Researcher: The target is a phage tail tube protein from Porphyromonas: MAGQKRTGYVNGSDIVLLVNVAKSGAESYKVLLGAKQHKLSVKSNTKTIVDKDMGNPKFQKKSVKTIDVSISVDCFVKLSDDGISAQEIEDLLYEGAEVKLRYGFRKTQQGDTYREGFFIIDSFEETSSAQEEMTFTASFSNSGEVKRVAASV

The starting design is a 91-residue minibinder: SYLEQMMQDNIDEMVKILKEYEAGEISDDEFSRRTLEQMFEMAIIAAEINKYPDDKELIDSVAQMLEDHKGEFERINEVSEEIFKEFLANN

Predicted structure:
């Protein structure tokens, strides 16, 4: 069914962070829910590069500085039916892929706008006890470009 | 540059969210969602900044900006941890 344009007020809880869990083909977004604990880590890192455009590489080494941002997110397993599972995050980490994140409406309708970008999953740690809810931690760091996109469906 | 301004605006919003929360003006859920949103936006802005590695003025300015606010970021992380612990205790 063709979507309808949203009208009226937008509630903050309707706009969420989504993770594409599809390995190939059509995208499949799951909501990153229950992220009550998240930690920001910001570092400036210096690295040395060799600039091939400067002729003799032995004399053209440069030191460059980058701004590295990492976000650790703690989530409950089974926080909602449309939430990303620990297994889905672990699968993405194991594939070693950049993951596409989307910031937009929880249920995307045709014509909705959202932001999306690529991130790297740096780590995944599952913590649990036999008598407590399972939680997981995933860490995401900056990778690439951000686009504003109109949803097609 | 506009990237400097985007980063400053992002940091200002995070500080504002922290102040609103500590003043009791926003809920745990709203704090968590809004700070997470800004953290991902910060990562996106940083990725764009890193496309200009030869612009030392831009990168040094942003690095200093982030260092100047590390205390607020640490406090935001602490609040997030406290919210999570309380949520676990109540469920």

How does it sit?

Modeller: Its second and third helices lie across the target's strands. On helix 2, binder M39, F40 and M42 cover a nonpolar patch that includes target L40, V69, I71 and F119. On helix 3, binder N77 and S80 hydrogen-bond to the target backbone, while binder F84, F87 and L88 gather around target F76. These structures and every verdict on binding come from prediction, not measurement.

Researcher: What does E81I+F87R do to the binder?

Modeller: This mutant ranks far worse than the parent sequence, meaning the best design so far. In helix 3, E81 rests against target Q37, and F87 against target K36 and F76. The mutant cannot be placed reliably. Arginine may suit a neighbouring lysine poorly, but either swap could be responsible.

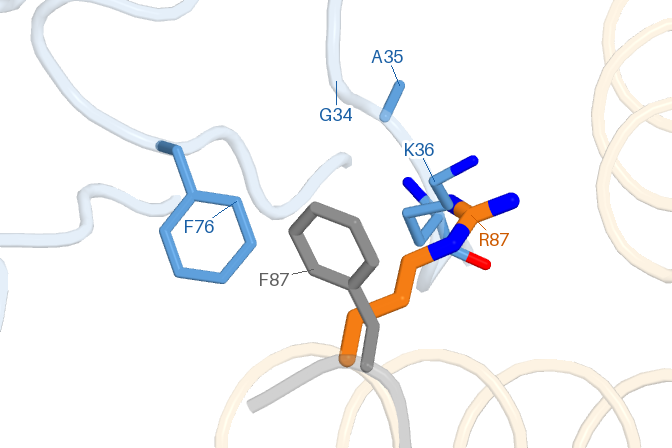
F87R overlaid on the parent's pose near target K36 and F76, with the old side chain gray, the new one orange and target residues blue. Here and below, any dashes link polar atoms that lie close in one sampled model; the text follows the consensus of the predictions, so the two can differ.

Researcher: And S32Y+A46W, both in helix 2?

Modeller: The pair is predicted to be very harmful. Binder S32 hydrogen-bonds through its backbone to target H38, and binder A46 touches target I67. No dependable arrangement emerges afterwards, perhaps because large rings do not fit where these small residues sit.

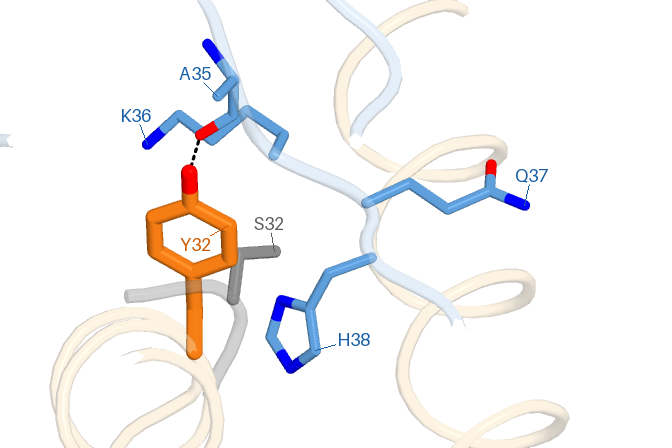
S32Y beside target K36, Q37 and H38.

Researcher: How does S32E+A43K fare?

Modeller: It ranks better and becomes the parent sequence. Binder E32 lies against target K36 and H38. Binder A43 touches target V69, F119 and N142; lysine gives up F119, reaches target I71 and V146, and hydrogen-bonds to the backbone of target V69. Nearby, binder F40 shifts from target L17 and L101 toward Y103, R115 and V146. A long carbon chain with a hydrogen-donating tip plausibly suits position 43, though the swaps cannot be credited separately.

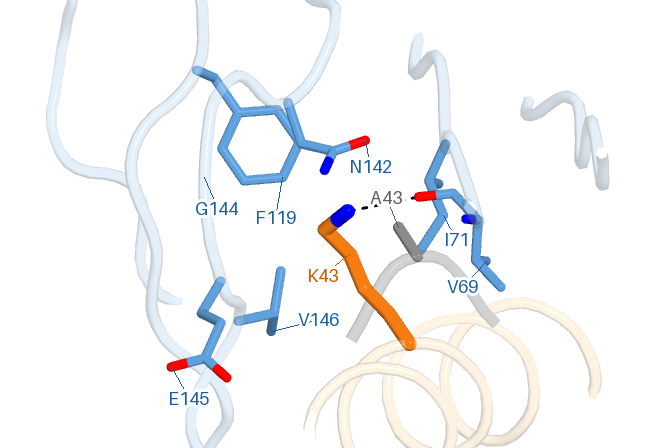
A43K among target V69, I71, F119, N142 and V146.

Researcher: What about T35S+E57D+E72D?

Modeller: The modelled interaction gets weaker. Serine keeps the hydrogen bond from binder position 35 to target H38, and neither helix 3 position touches the target steadily, before or after. Binder L66 replaces I59 against target I67, but the contacts offer no clear explanation.

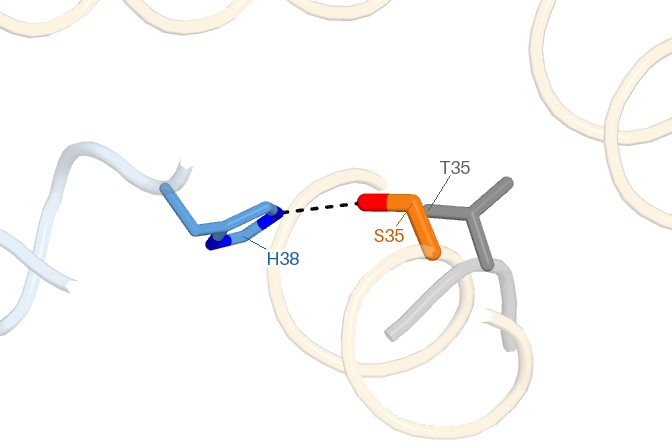
T35S next to target H38.

Researcher: What happens with E32G+N50V+L66V?

Modeller: That mutant ranks far worse. In helix 2, V50 still touches target T66 and I67 but cannot make asparagine's hydrogen bond to the I67 backbone. Binder G32 trades side-chain packing for a backbone hydrogen bond to target H38, and V66 in helix 3 stays on target V42. The missing amide and glycine's tendency to loosen helices may both matter.

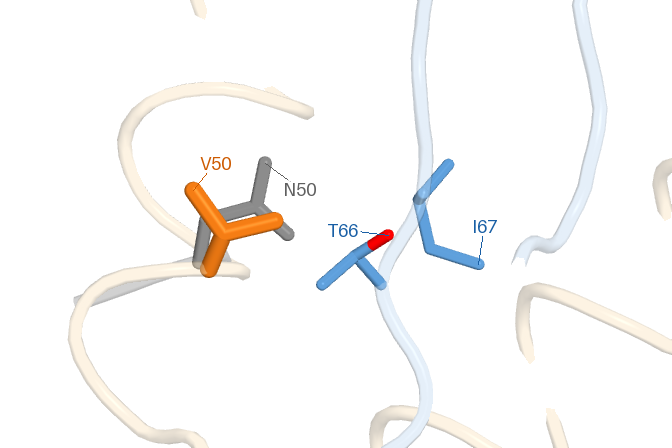
N50V by target T66 and I67, with the old binder overlaid on the new pose.

Researcher: And F40E+D54Y?

Modeller: These swaps are predicted to do great harm, and the binder's placement becomes uncertain. Binder F40 nestles among target I71, Y103, R115, F119 and V146, whereas the binder's loop residue D54 only grazes target K62. Putting a charge into the ring's largely nonpolar seat is the likelier problem.

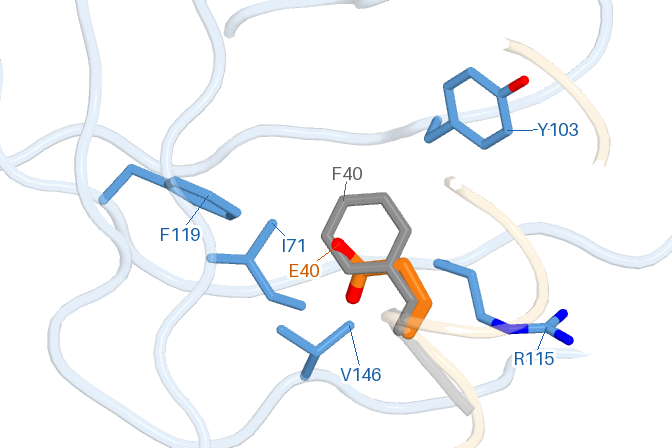
F40E overlaid on the parent's pose among target I71, Y103, R115, F119 and V146.

Researcher: Where does E32K+M39R+A47V rank?

Modeller: Far worse, with no trustworthy pose. Along helix 2, E32 meets target K36 and H38, M39 covers target H38, L40 and I71, and A47 touches target E145. Lysine might repel target K36, while arginine would bring a charge onto the greasy surface that methionine covers.

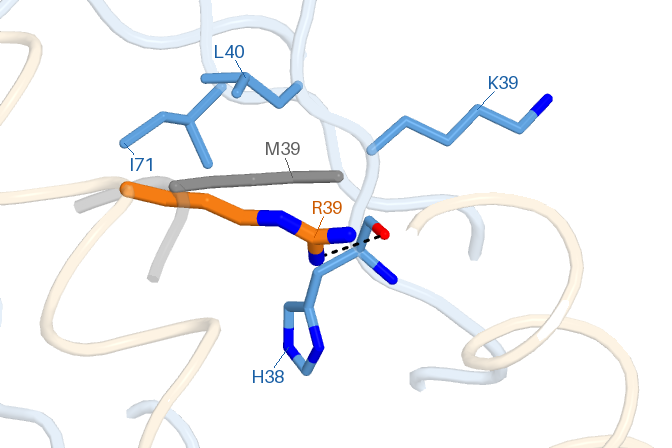
M39R with target H38, K39, L40 and I71.

Researcher: What comes of S27D+D28E+A47D?

Modeller: The modelled interaction gets stronger, so all three enter the parent sequence. Binder positions 27, in a loop, and 28, in helix 2, make no lasting target contact in either form. Binder D47 touches target E145 as alanine does. Elsewhere, binder A46 gains target V69, while binder E32 and K43 lose some packing. The contacts leave this gain unexplained.

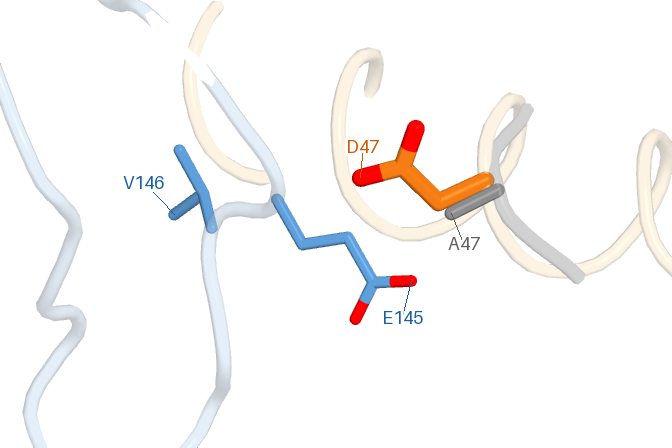
A47D beside target E145 and V146.

Researcher: How about L36Q+F84E?

Modeller: It ranks far worse. L36 in helix 2 sits against target L17, H38 and Y103, and F84 in helix 3 against target K36, Q37 and D74. The mutant finds no convincing placement. Both swaps remove nonpolar surface, and glutamate may also repel target D74.

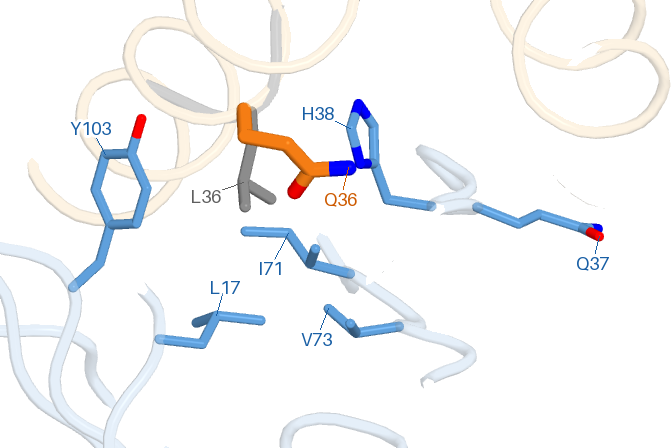
L36Q overlaid on the parent's pose near target L17, H38 and Y103.

Researcher: And F73Y+E81D+F84L, all in helix 3?

Modeller: The modelled interaction gets much weaker. Binder Y73 stays on target L40, and D81 turns packing against target Q37 into a hydrogen bond. Binder L84 keeps target Q37 but exchanges K36 and D74 for F76. Losing the broad ring at 84 may be costly, as may burying a hydroxyl at 73.

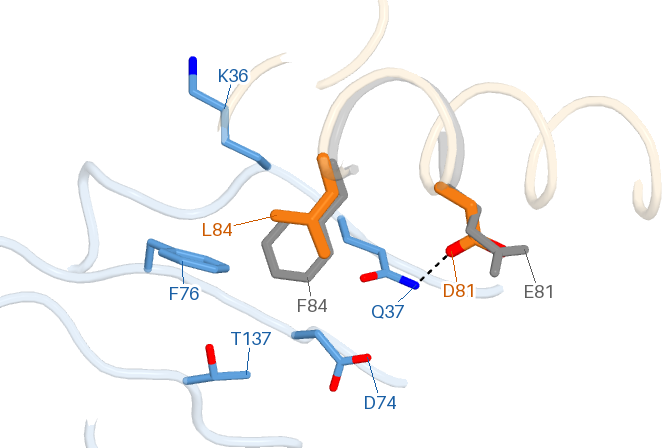
F84L and E81D near target K36, Q37, D74 and F76.

Researcher: What does E37Q+M42F do?

Modeller: It is predicted to be strongly harmful. In helix 2, Q37 still touches target Y103 but lacks glutamate's salt bridge to target R115. Binder F42 keeps target L40 and V69 and adds V42, yet binder E41 loses its salt bridge to target R148. The extra packing apparently cannot offset the lost charge pairs, or the rigid ring disturbs the fit.

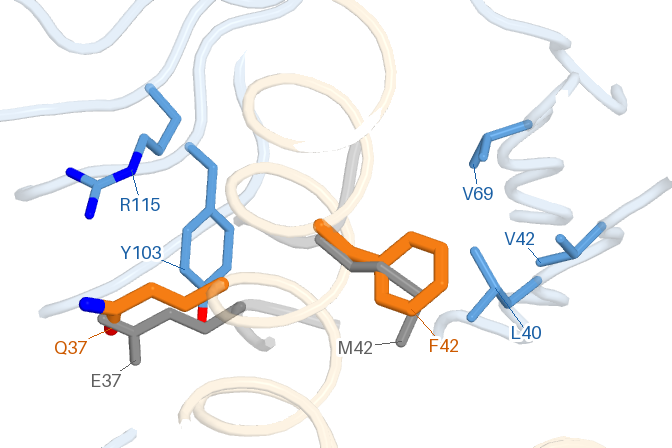
M42F and E37Q with target L40, V42, V69, Y103 and R115.

Researcher: What about L36Q+K43E+I83Y?

Modeller: This mutant ranks far worse and has no reliable pose. Glutamine makes the nonpolar contact at binder 36 polar, and glutamate cannot donate lysine's hydrogen bond to the backbone of target V69. Binder I83, in helix 3, has no steady partner on the target, so the other swaps seem likelier causes.

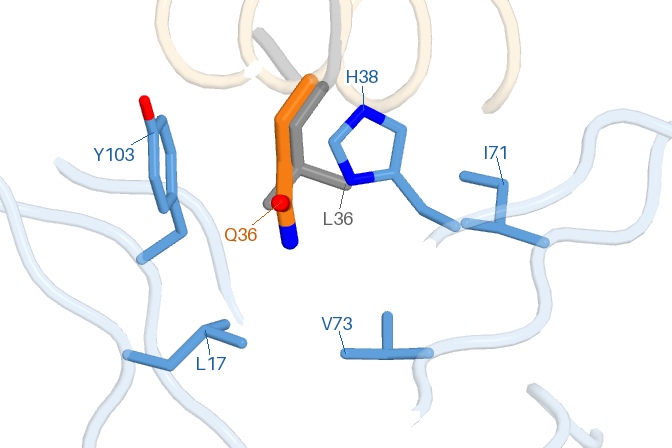
L36Q overlaid on the parent's pose among target L17, H38, I71, V73 and Y103.

Researcher: And K43F+F73L+S80M?

Modeller: The modelled interaction becomes far weaker. Binder F43 packs widely, including on target V69, I71 and F119, but loses the backbone hydrogen bond. Binder M80 likewise loses serine's bond to the backbone of target H38, and binder L73 only brushes target L40, where phenylalanine packs. This suggests that added grease does not readily replace those bonds.

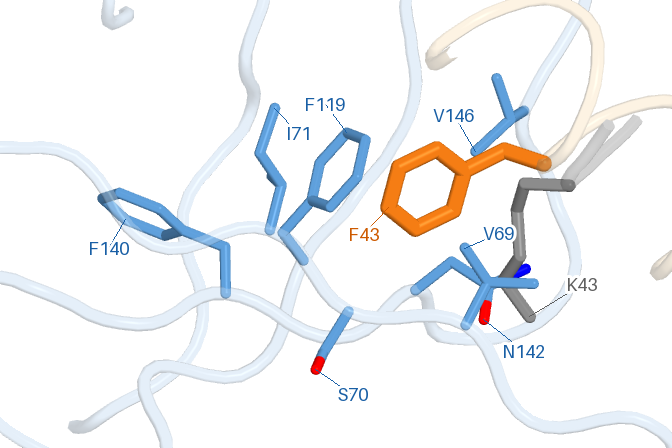
K43F among target V69, I71, F119, N142 and V146.

Researcher: How does E32D+E37F+F73V compare?

Modeller: It ranks far worse. Binder D32 touches target H38 without glutamate's hydrogen bonds, binder F37 keeps target Y103 but loses the salt bridge to target R115, and binder V73 offers target L40 a smaller side chain. The lost charge at 37 is again a suspect, though not an isolated one.

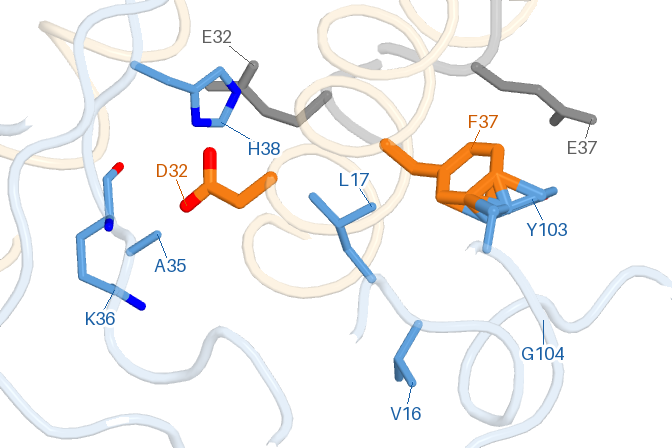
E32D and E37F near target K36, H38 and Y103.

Researcher: What is the result for D47S+F87W?

Modeller: The pair is predicted to be harmful. Binder S47 loses aspartate's contact with target E145, and binder A46 leaves target V69. Binder W87 keeps target F76 and adds K36. The losses along helix 2 may outweigh that addition, or tryptophan may fit less well.

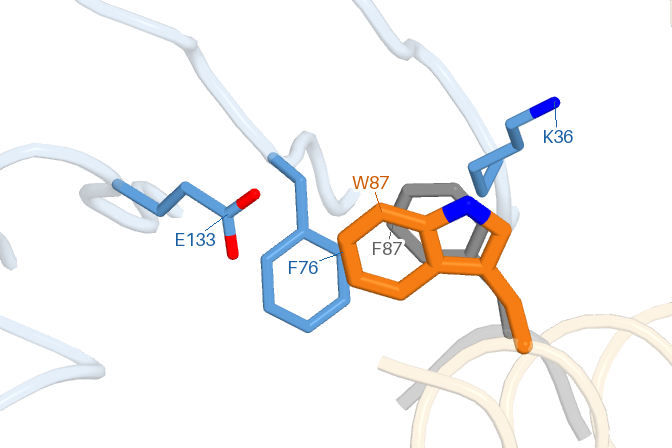
F87W beside target K36, F76 and E133.

Researcher: And E32D+K43R?

Modeller: This mutant ranks better and takes over as the parent sequence. Binder D32 gives up hydrogen bonding to target H38 but forms a salt bridge with target K36. Binder R43 keeps the bond to the backbone of target V69 and adds bonds to target N142 and the G144 backbone. Arginine's branched tip can serve several acceptors at once, a plausible advantage, although the new salt bridge may contribute too.

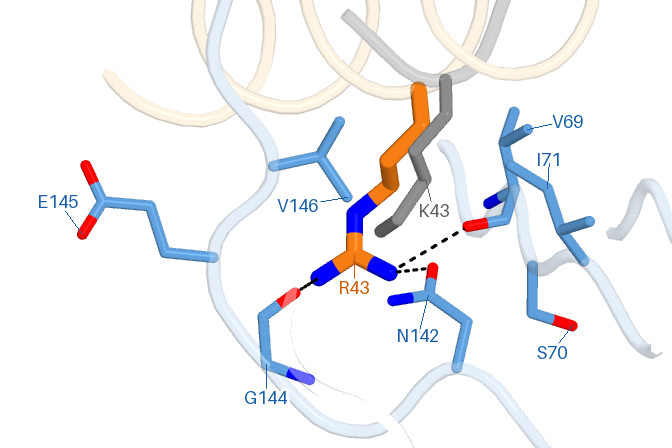
K43R among target V69, N142, G144 and V146.

Researcher: What happens with I44E+S80H?

Modeller: The modelled interaction gets much weaker. In helix 2, I44 lies on target V146, K147 and R148; glutamate trades that packing for a salt bridge to target R115. Binder H80 touches target Q37 and H38 but loses the bond to the H38 backbone, and binder T35 also loses its bond to that histidine. The new charge pair seems poor compensation.

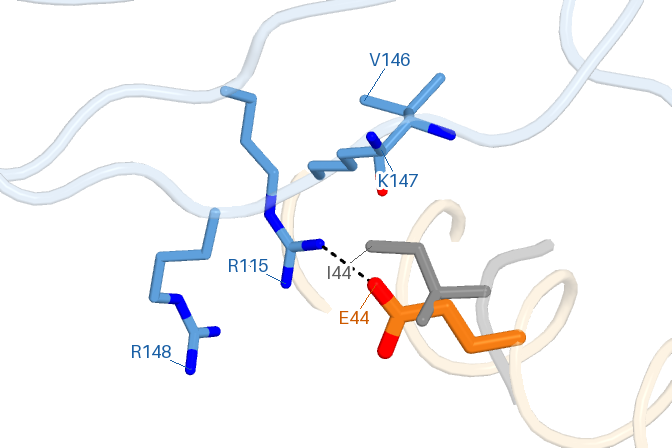
I44E with target R115, V146, K147 and R148.

Researcher: How about M42K+R43E+I59V?

Modeller: Together they are predicted to be very harmful, leaving no credible placement. Lysine puts a charge where binder M42 covers target L40 and V69, glutamate removes arginine's hydrogen donors, and valine shortens a helix 3 residue resting on target K65 and I67. Any of these could contribute.

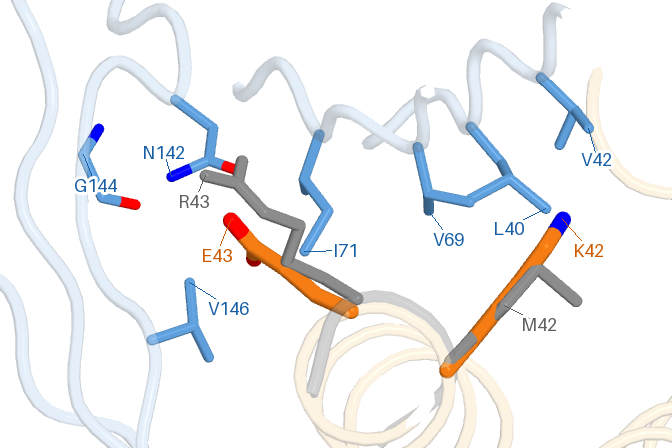
R43E and M42K overlaid on the parent's pose near target L40, V69, N142 and G144.

Researcher: Which design is best overall?

Modeller: The one carrying S27D+D28E+S32D+A43R+A47D relative to the start. It ranks far better than the starting design, and its interface is predicted with confidence: SYLEQMMQDNIDEMVKILKEYEAGEIDEDEFDRRTLEQMFEMRIIADEINKYPDDKELIDSVAQMLEDHKGEFERINEVSEEIFKEFLANN

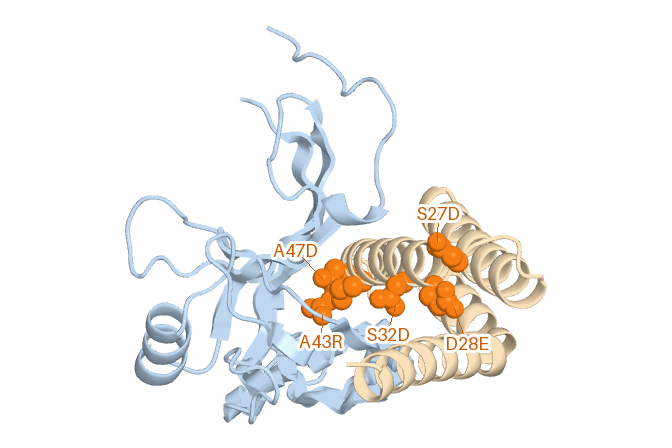
The whole final complex, with the target pale blue, the binder pale orange and side chains that differ from the start as orange spheres.

Researcher: What does this target want from a binder?

Modeller: The predictions favor a nonpolar face on helix 2, with binder L36, M39, F40, M42 and I44 covering the strands around target L40, V69, I71, Y103 and V146. Phenylalanines at binder 73, 84 and 87 extend that cover from target L40 to F76.

They also favor hydrogen bonds to the target backbone, from binder N50, N77, S80 and a long, positive side chain at 43, with arginine in the best design. Acidic residues at binder 32, 37 and 41 pair with target K36, R115 and R148. Aspartate at 47 accompanies better rankings for unclear reasons.

They disfavor charges in the nonpolar face, bulky rings at binder 32 and 46, glutamate or phenylalanine at 43, and giving up the charge at 37 or the backbone bonds at 50 and 80. Every mutant combines swaps, so each preference for a single position remains an inference.